User: The target is glycerate 3-kinase, or possibly one domain of it, and the site is a mostly helical surface mixing hydrophobic and charged side chains.

Target sequence: MTLTEFIKSHDKAILAIDRLRNLLGDEGFIGALDFVADIENHMKQADFEYLDWMQYLATEEENE

Starting minibinder, 85 residues: SAYKRALRKSIRKLKEIVALLYVLLEYLINIIAVLQAKVAETDDGDLKDSWKQQIANYKQDKKNVEAGIKHLKAVIKAKKAELAA

In silico complex, binder last:
């Protein structure tokens, strides 16, 4: 997986979370809101690893 | 009728929710694979434990997303049957 592909997948997931919160709230699926929030929190807790991974991939692209 | 129109609208919203859950599922599969590769590359036990905890968290998220998709597909099927009755 390239850096560009990872960034696109990550950005799509963020947008999907935002849209899901709106739709699930409208439909009254309160329990589903909890697990979507859990996913977002896990992504935030991994921010150091995400940034390291992006930096690592950018370094590989420069060396090639 | 208003009832059937509302039912069709609900089905469309549920289908959108399912599509968005597939987007999250794809991301979860990708991040788990990245983290598993990082665990395989390192000999540092503390880093491995940290990444293994993140993998465990994402695997639980993946199970929840898969269960949500399965459940909502059943709800959509039931609503389509109601629309046809």
């Amino acid at each position: 997986m390239t850096l560009t592909e990872f960034i696109k997948s990550h950005d799509k997931a963020i947008l999907a979370i935002d849209r899901l919160r709106n739709l699930l709230g409208d439909e009254g699926f309160i329990g589903a809101l909890d697990f979507v929030a859990d996913i977002e929190n896990h992504m935030k807790q991994a921010d150091f690893e995400y940034l390291d991974w992006m930096q690592y991939l950018a370094t590989e692209e420069e060396n090639e | 009728s208003a009832y059937k129109r509302a039912l069709r609208k609900s089905i469309r919203k549920l289908k959108e929710i399912v599509a968005l859950l597939y987007v999250l599922l794809e991301y979860l599969i990708n991040i788990i694979a990245v983290l598993q590769a990082k665990v395989a590359e390192t000999d540092d036990g503390d880093l491995k434990d940290s990444w293994k905890q993140q993998i465990a968290n994402y695997k639980q998220d993946k199970k929840n997303v898969e269960a949500g998709i399965k459940h909502l597909k059943a709800v959509i099927k039931a609503k389509k049957a109601e629309l046809a009755a």

How do they fit together?

Reply: All structures and outcomes here are computed predictions, not measurements. Binder helix 1 lays Ile17, Leu20 and Leu24 along the target stretch from Ala13 to Leu24, while helix 2 meets target Phe35, Ile39 and His42. Each mutant carries substitutions in the binder and is compared with the reference, the best design so far.

User: Trp51, in helix 2, hydrogen-bonds to target Glu49. If we introduce Trp51Ser, should we expect the binder to improve?

Reply: No, expect no meaningful change. Ser51 has no lasting contact with the target, while binder Tyr58 picks up target Ala46. The bond to Glu49 appears dispensable.

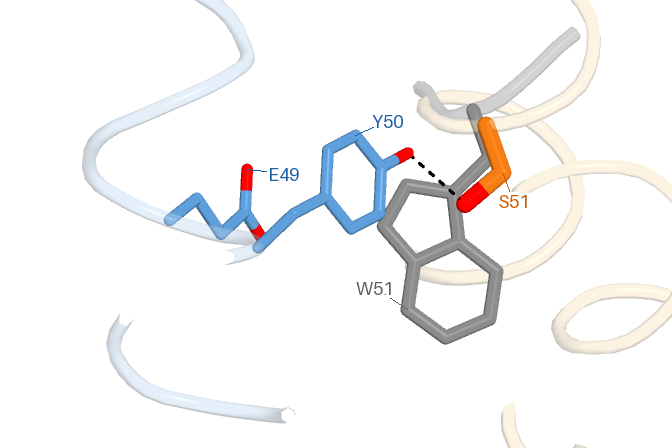
Trp51Ser near target Glu49 and Tyr50, with the old side chain gray, the new one orange and target residues blue. The close-ups each come from a single predicted structure, whose polar contacts are dashed; some don't hold up in repeat predictions, and the text doesn't count them.

User: Leu28, in helix 1, makes no consistent target contact. Is Leu28Tyr affinity-enhancing, affinity-reducing or neutral?

Reply: Strongly affinity-reducing, in the prediction. Tyr28 reaches target Ile39, and binder Asp61 loses its contact with that residue. The ring may intrude where helix 2 normally settles.

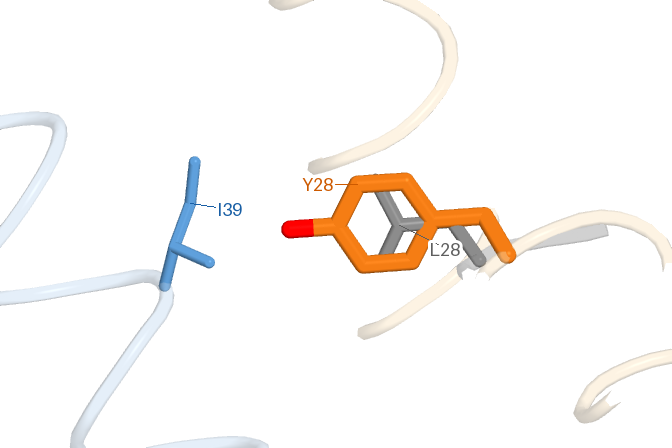
Leu28Tyr beside target Ile39.

User: Back at binder Trp51 and its bond to target Glu49, should Trp51Tyr be avoided?

Reply: Not necessarily; it is predicted to be neutral. Tyr51 only grazes target Glu49 and Asp52. With serine and tyrosine both tolerated, this position probably contributes little.

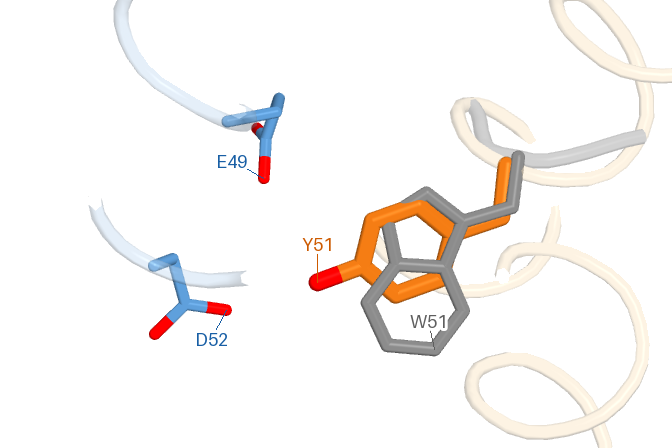
Trp51Tyr with target Glu49 and Asp52.

User: Binder Leu24 rests against target Ala13, Ala16, Ile17 and Leu20, and Asn64 in helix 2 against target Phe35. Can Leu24His with Asn64Asp out-bind the reference?

Reply: No, it is predicted to fall far short. His24 touches target Ala13 and Ile17 and hydrogen-bonds to their backbone, while Asp64 stays on Phe35. Binder Tyr27 gains a hydrogen bond to target His10, and binder Asp61 leaves target Ile39. Burying a polar ring in a hydrophobic patch is a plausible cost, though the two substitutions cannot be separated.

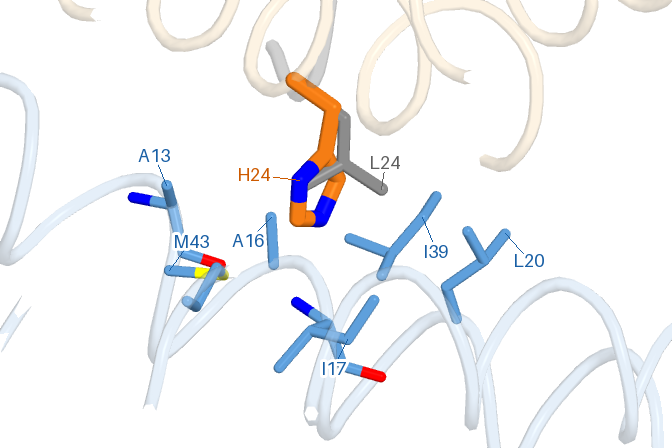
Leu24His among target Ala13, Ala16, Ile17 and Leu20.

User: If we introduce Leu28Trp, where the binder's leucine has no regular target partner, should we expect improvement?

Reply: No, expect a decline. Trp28 lies against target Ile39 and Met43, and binder Asp61 adds packing against target His42. Both aromatics tried here add contact yet fare worse, suggesting that leucine fits the space better. Size alone is no explanation, since the larger tryptophan does less harm.

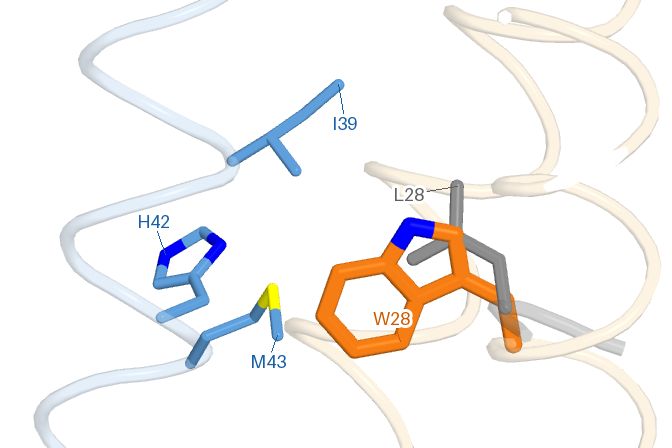
Leu28Trp with target Ile39, His42 and Met43.

User: Binder Ile17 touches target Leu20, Leu23 and Leu24, and binder Leu24 covers the patch around target Ala13 and Ile17. How would you classify Ile17Leu with Leu24Phe?

Reply: As sharply reducing predicted affinity. The binder cannot be placed reliably, so there are no new contacts to interpret. Both substitutions remain hydrophobic, which suggests that shape matters too, but either could be responsible.

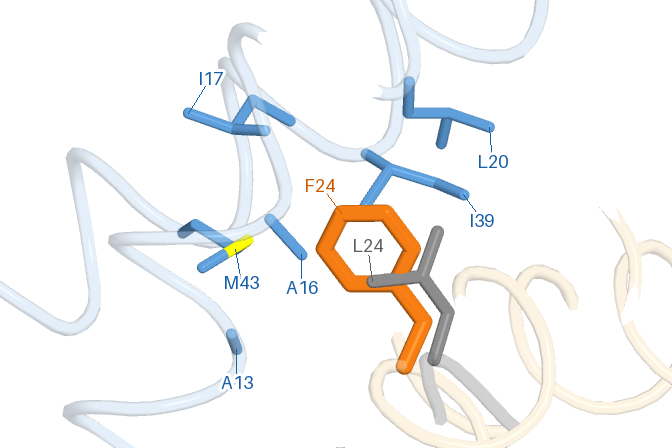
Leu24Phe with target Ala13, Ala16, Ile17 and Leu20.

User: Glu16, in helix 1, forms a salt bridge with target Arg19 and leans on target Leu23. Should Glu16Trp be avoided?

Reply: Not necessarily; modelled binding is about the same. Trp16 keeps the Leu23 contact and gives up the salt bridge. That charge pair may be worth little, as is common where water competes for the charges.

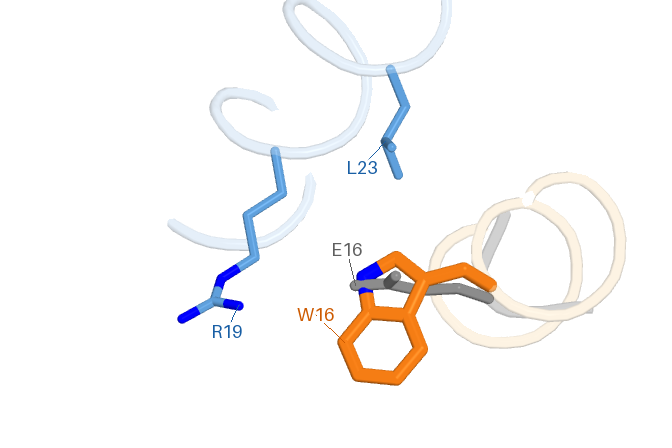
Glu16Trp beside target Arg19 and Leu23.

User: Asp61, in helix 2, touches target Ile39 and hydrogen-bonds to target His42. Can Asp61Tyr out-bind the reference?

Reply: No, its predicted binding falls short. Tyr61 still bonds to His42 and spreads over target Phe35, Asp38, Ile39 and His42. However, binder Leu24 trades target Ala13 and Leu20 for Ile39, and binder Leu14 loses target Phe29. Accommodating the ring seems to unseat helix 1.

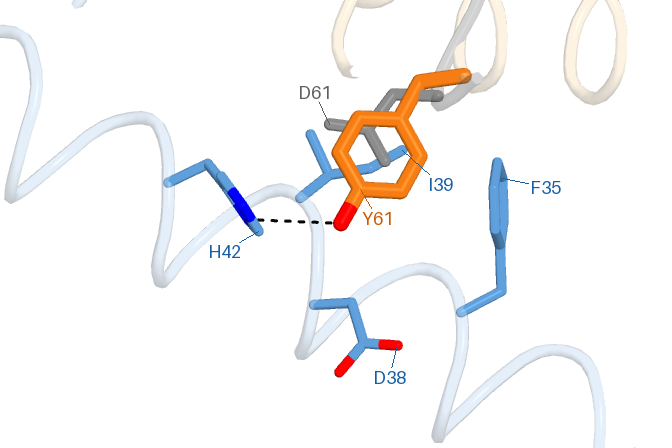
Asp61Tyr with target Phe35, Asp38, Ile39 and His42.

User: If we instead replace that partner of target Ile39 and His42 through Asp61Ser, should we expect improvement?

Reply: No, expect weaker binding. Ser61 retains Ile39 but lacks the hydrogen bond to His42. Tyrosine keeps that bond and also declines, so the position probably favors aspartate's combination of compact size, reach and charge.

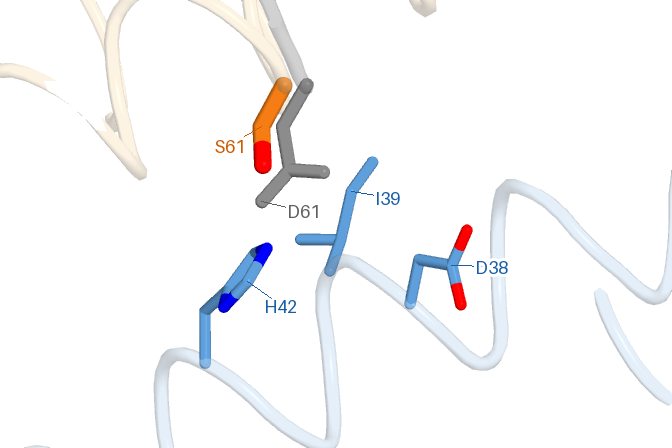
Asp61Ser near target Asp38, Ile39 and His42.

User: Binder Leu20 sits on target Ala16, Arg19 and Leu20, and binder Leu24 shares that patch one turn along. How would you classify Leu20Tyr with Leu24Lys?

Reply: Affinity-reducing by a wide computed margin, with no dependable bound arrangement. A charge in a hydrophobic patch and a larger ring beside it could each disrupt packing, but their shares are unknown.

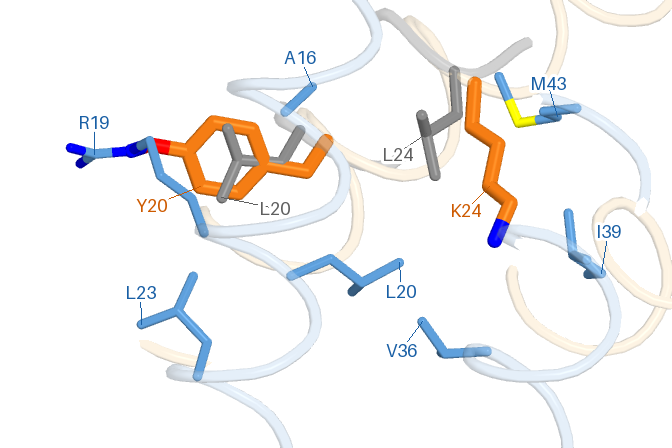
Leu20Tyr and Leu24Lys with target residues including Ala16, Arg19, Leu20 and Ile39.

User: Glu16Lys reverses the charge of the binder residue that meets target Arg19 and Leu23. Should it be avoided?

Reply: Not necessarily; the prediction is neutral. Lys16 merely brushes Leu23, while binder Val34 and Lys38 gain contact with target Tyr50. Again, the salt bridge looks optional.

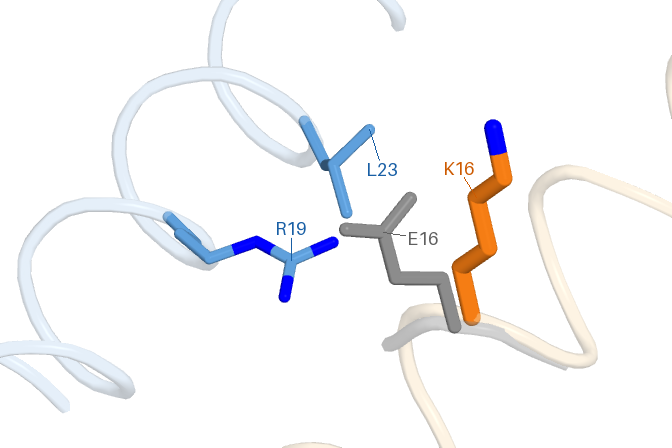
Glu16Lys near target Arg19 and Leu23.

User: Tyr58, in helix 2, rests on target His42 and hydrogen-bonds to its backbone. Can Tyr58Phe out-bind the reference?

Reply: Yes, it is predicted to, and this mutant becomes the reference. Phe58 nestles against target His42, Met43 and Ala46, although binder Leu14 loses target Phe29 and binder Ile17 loses target Leu24. Removing the hydroxyl likely lets the ring settle onto a more hydrophobic surface.

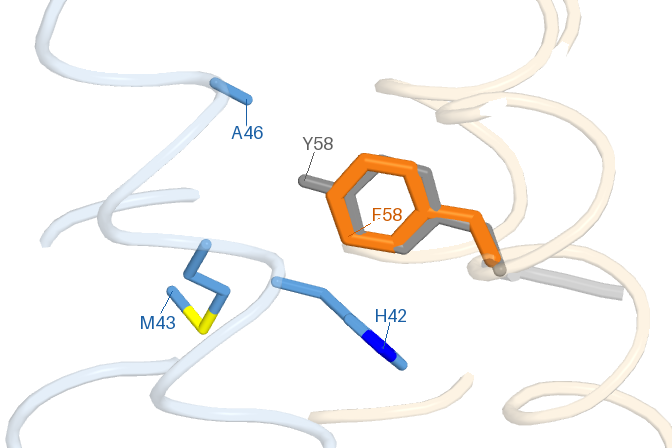
Tyr58Phe with target His42, Met43 and Ala46.

User: Binder Leu24 now touches target Ala13, Ile17 and Leu20. If we introduce Leu24Ile, should we expect improvement?

Reply: No, expect much the same binding. Ile24 contacts target Ile17 and Ile39, and binder Gln54 reaches target Gln45. An aliphatic side chain of equal size apparently serves as well. The reference keeps leucine.

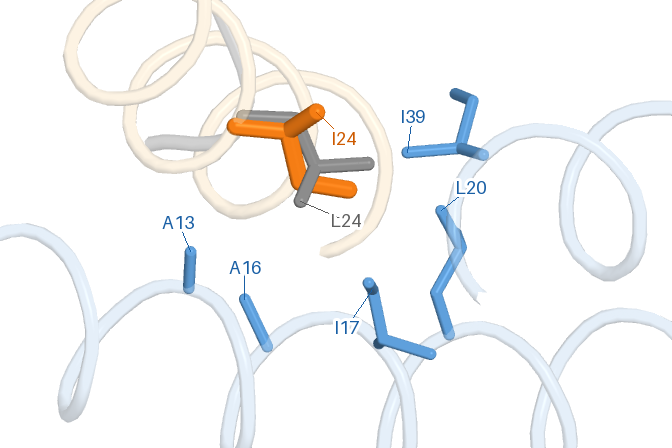
Leu24Ile among target Ala13, Ile17, Leu20 and Ile39.

User: Leu14, in helix 1, has no persistent target contact in this reference. How would you classify Leu14Asn?

Reply: Affinity-enhancing in the prediction, so it joins Tyr58Phe in the reference. Asn14 and binder Ser10 both hydrogen-bond to target Glu27. Binder Lys13 moves its salt bridge from target Glu27 to Asp26, and binder Ile17 regains target Leu24. The amide seems to organize a polar network around these acidic residues.

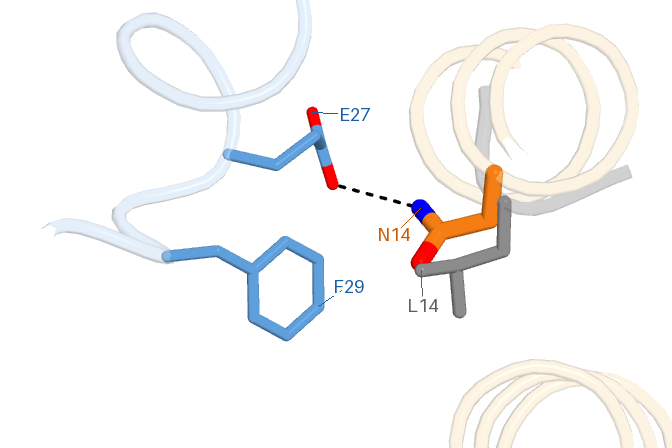
Leu14Asn beside target Glu27 and Phe29.

User: Binder Asn30, in helix 1, touches target Met1 and Phe6 and hydrogen-bonds to target Ser9. Should Asn30Met be avoided?

Reply: Not necessarily; it is predicted to be neutral. Met30 gives up the hydrogen bond but lies against target Met1, Glu5, Phe6 and Ser9, and binder Val34 gains contact with target Trp53. The added packing may offset the lost bond. The reference keeps asparagine.

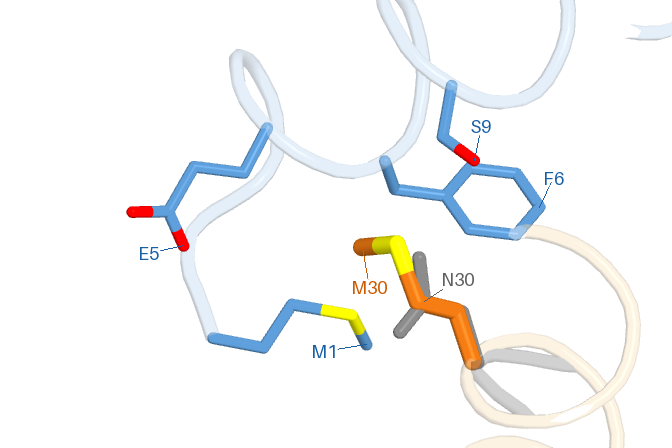
Asn30Met with target Met1, Glu5, Phe6 and Ser9.

User: Besides pairing with target Asp26, binder Lys13 lies along target Leu23 and Glu27. Can Lys13Leu out-bind the reference?

Reply: No, it is predicted to fall short. Leu13 still touches Leu23 and Glu27 but cannot form the salt bridge. Binder Ser10 loses its bond to Glu27, and binder Ile17 loses target Leu23 and Leu24. The positive charge probably helps hold this part of helix 1 in place.

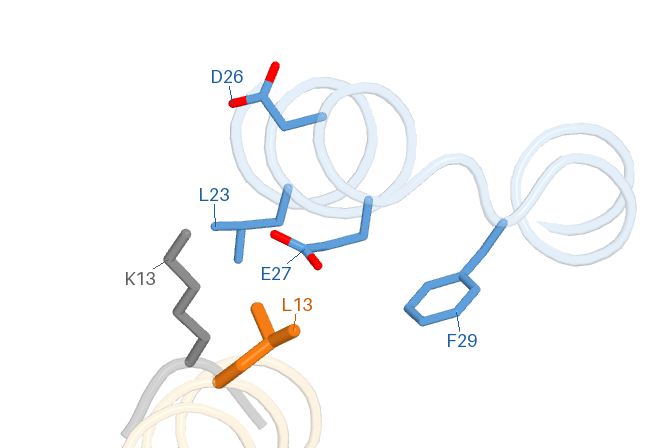
Lys13Leu with target Leu23, Asp26, Glu27 and Phe29.

User: Binder Asn14 hydrogen-bonds to target Glu27. If we introduce Asn14Ser, should we expect improvement?

Reply: No, expect a decline. Ser14 makes no lasting target contact, and binder Ser10 lets go of Glu27. Binder Lys13 leaves target Leu23 and switches its salt bridge from target Asp26 back to Glu27. Serine is presumably too short to support the network, while leucine lacks the polar group.

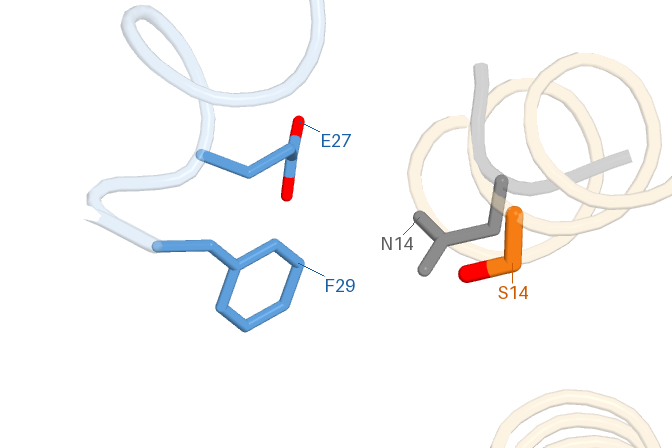
Asn14Ser near target Glu27 and Phe29.

User: In helix 1, Ile31 touches target Phe6, while Ala37 has no stable target contact. How would you classify Ile31Ala with Ala37Gly?

Reply: As enhancing predicted affinity, and both enter the reference. Ala31 and binder Val34 now meet target Trp53, while Gly37 only skims target Tyr56. Smaller side chains may let the helix sit closer to Trp53, but neither substitution can be credited alone.

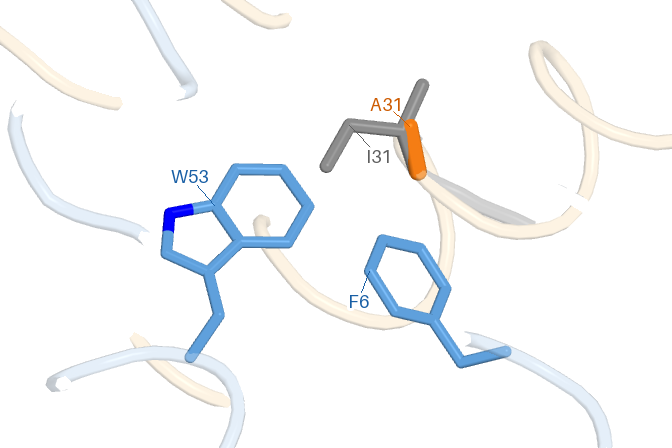
Ile31Ala with target Phe6 and Trp53.

User: Which design comes out best overall?

Reply: The one carrying Leu14Asn, Ile31Ala, Ala37Gly and Tyr58Phe. It is predicted to bind far better than the start, with a confidently modelled interface.

Its sequence: SAYKRALRKSIRKNKEIVALLYVLLEYLINAIAVLQGKVAETDDGDLKDSWKQQIANFKQDKKNVEAGIKHLKAVIKAKKAELAA

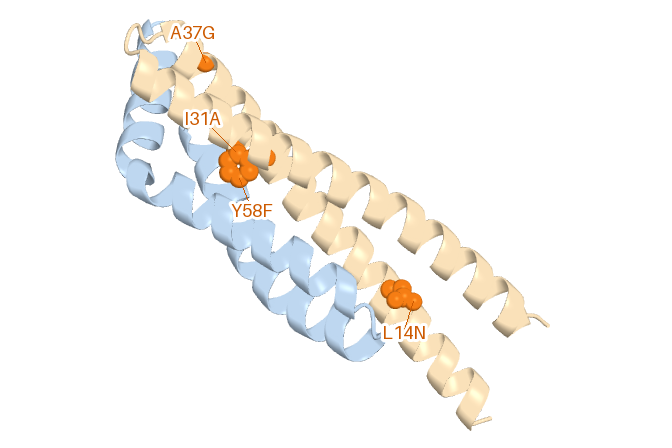
The whole final complex, with the target pale blue, the binder pale orange and side chains that differ from the start as orange spheres.

User: What does this target want from a binder?

Reply: The predictions favor an aliphatic stripe at binder positions 17, 20 and 24, facing the target helix around Ala16 and Leu20, with leucine or isoleucine at 24. At one end, binder Ser10, Lys13 and Asn14 suit the acidic target Asp26 and Glu27. At the other, binder Ala31 and Gly37 are favored as a pair, with Val34 against target Trp53. Helix 2 does best with Phe58 against target His42, Met43 and Ala46, and Asp61 bonded to His42.

Binder positions 16, 30 and 51 tolerate the substitutions tried. The predictions discourage aromatics at 28, tyrosine or serine at 61, leucine at 13 and serine at 14. They also disfavor polar, charged or aromatic replacements in the stripe, though that evidence comes entirely from paired substitutions.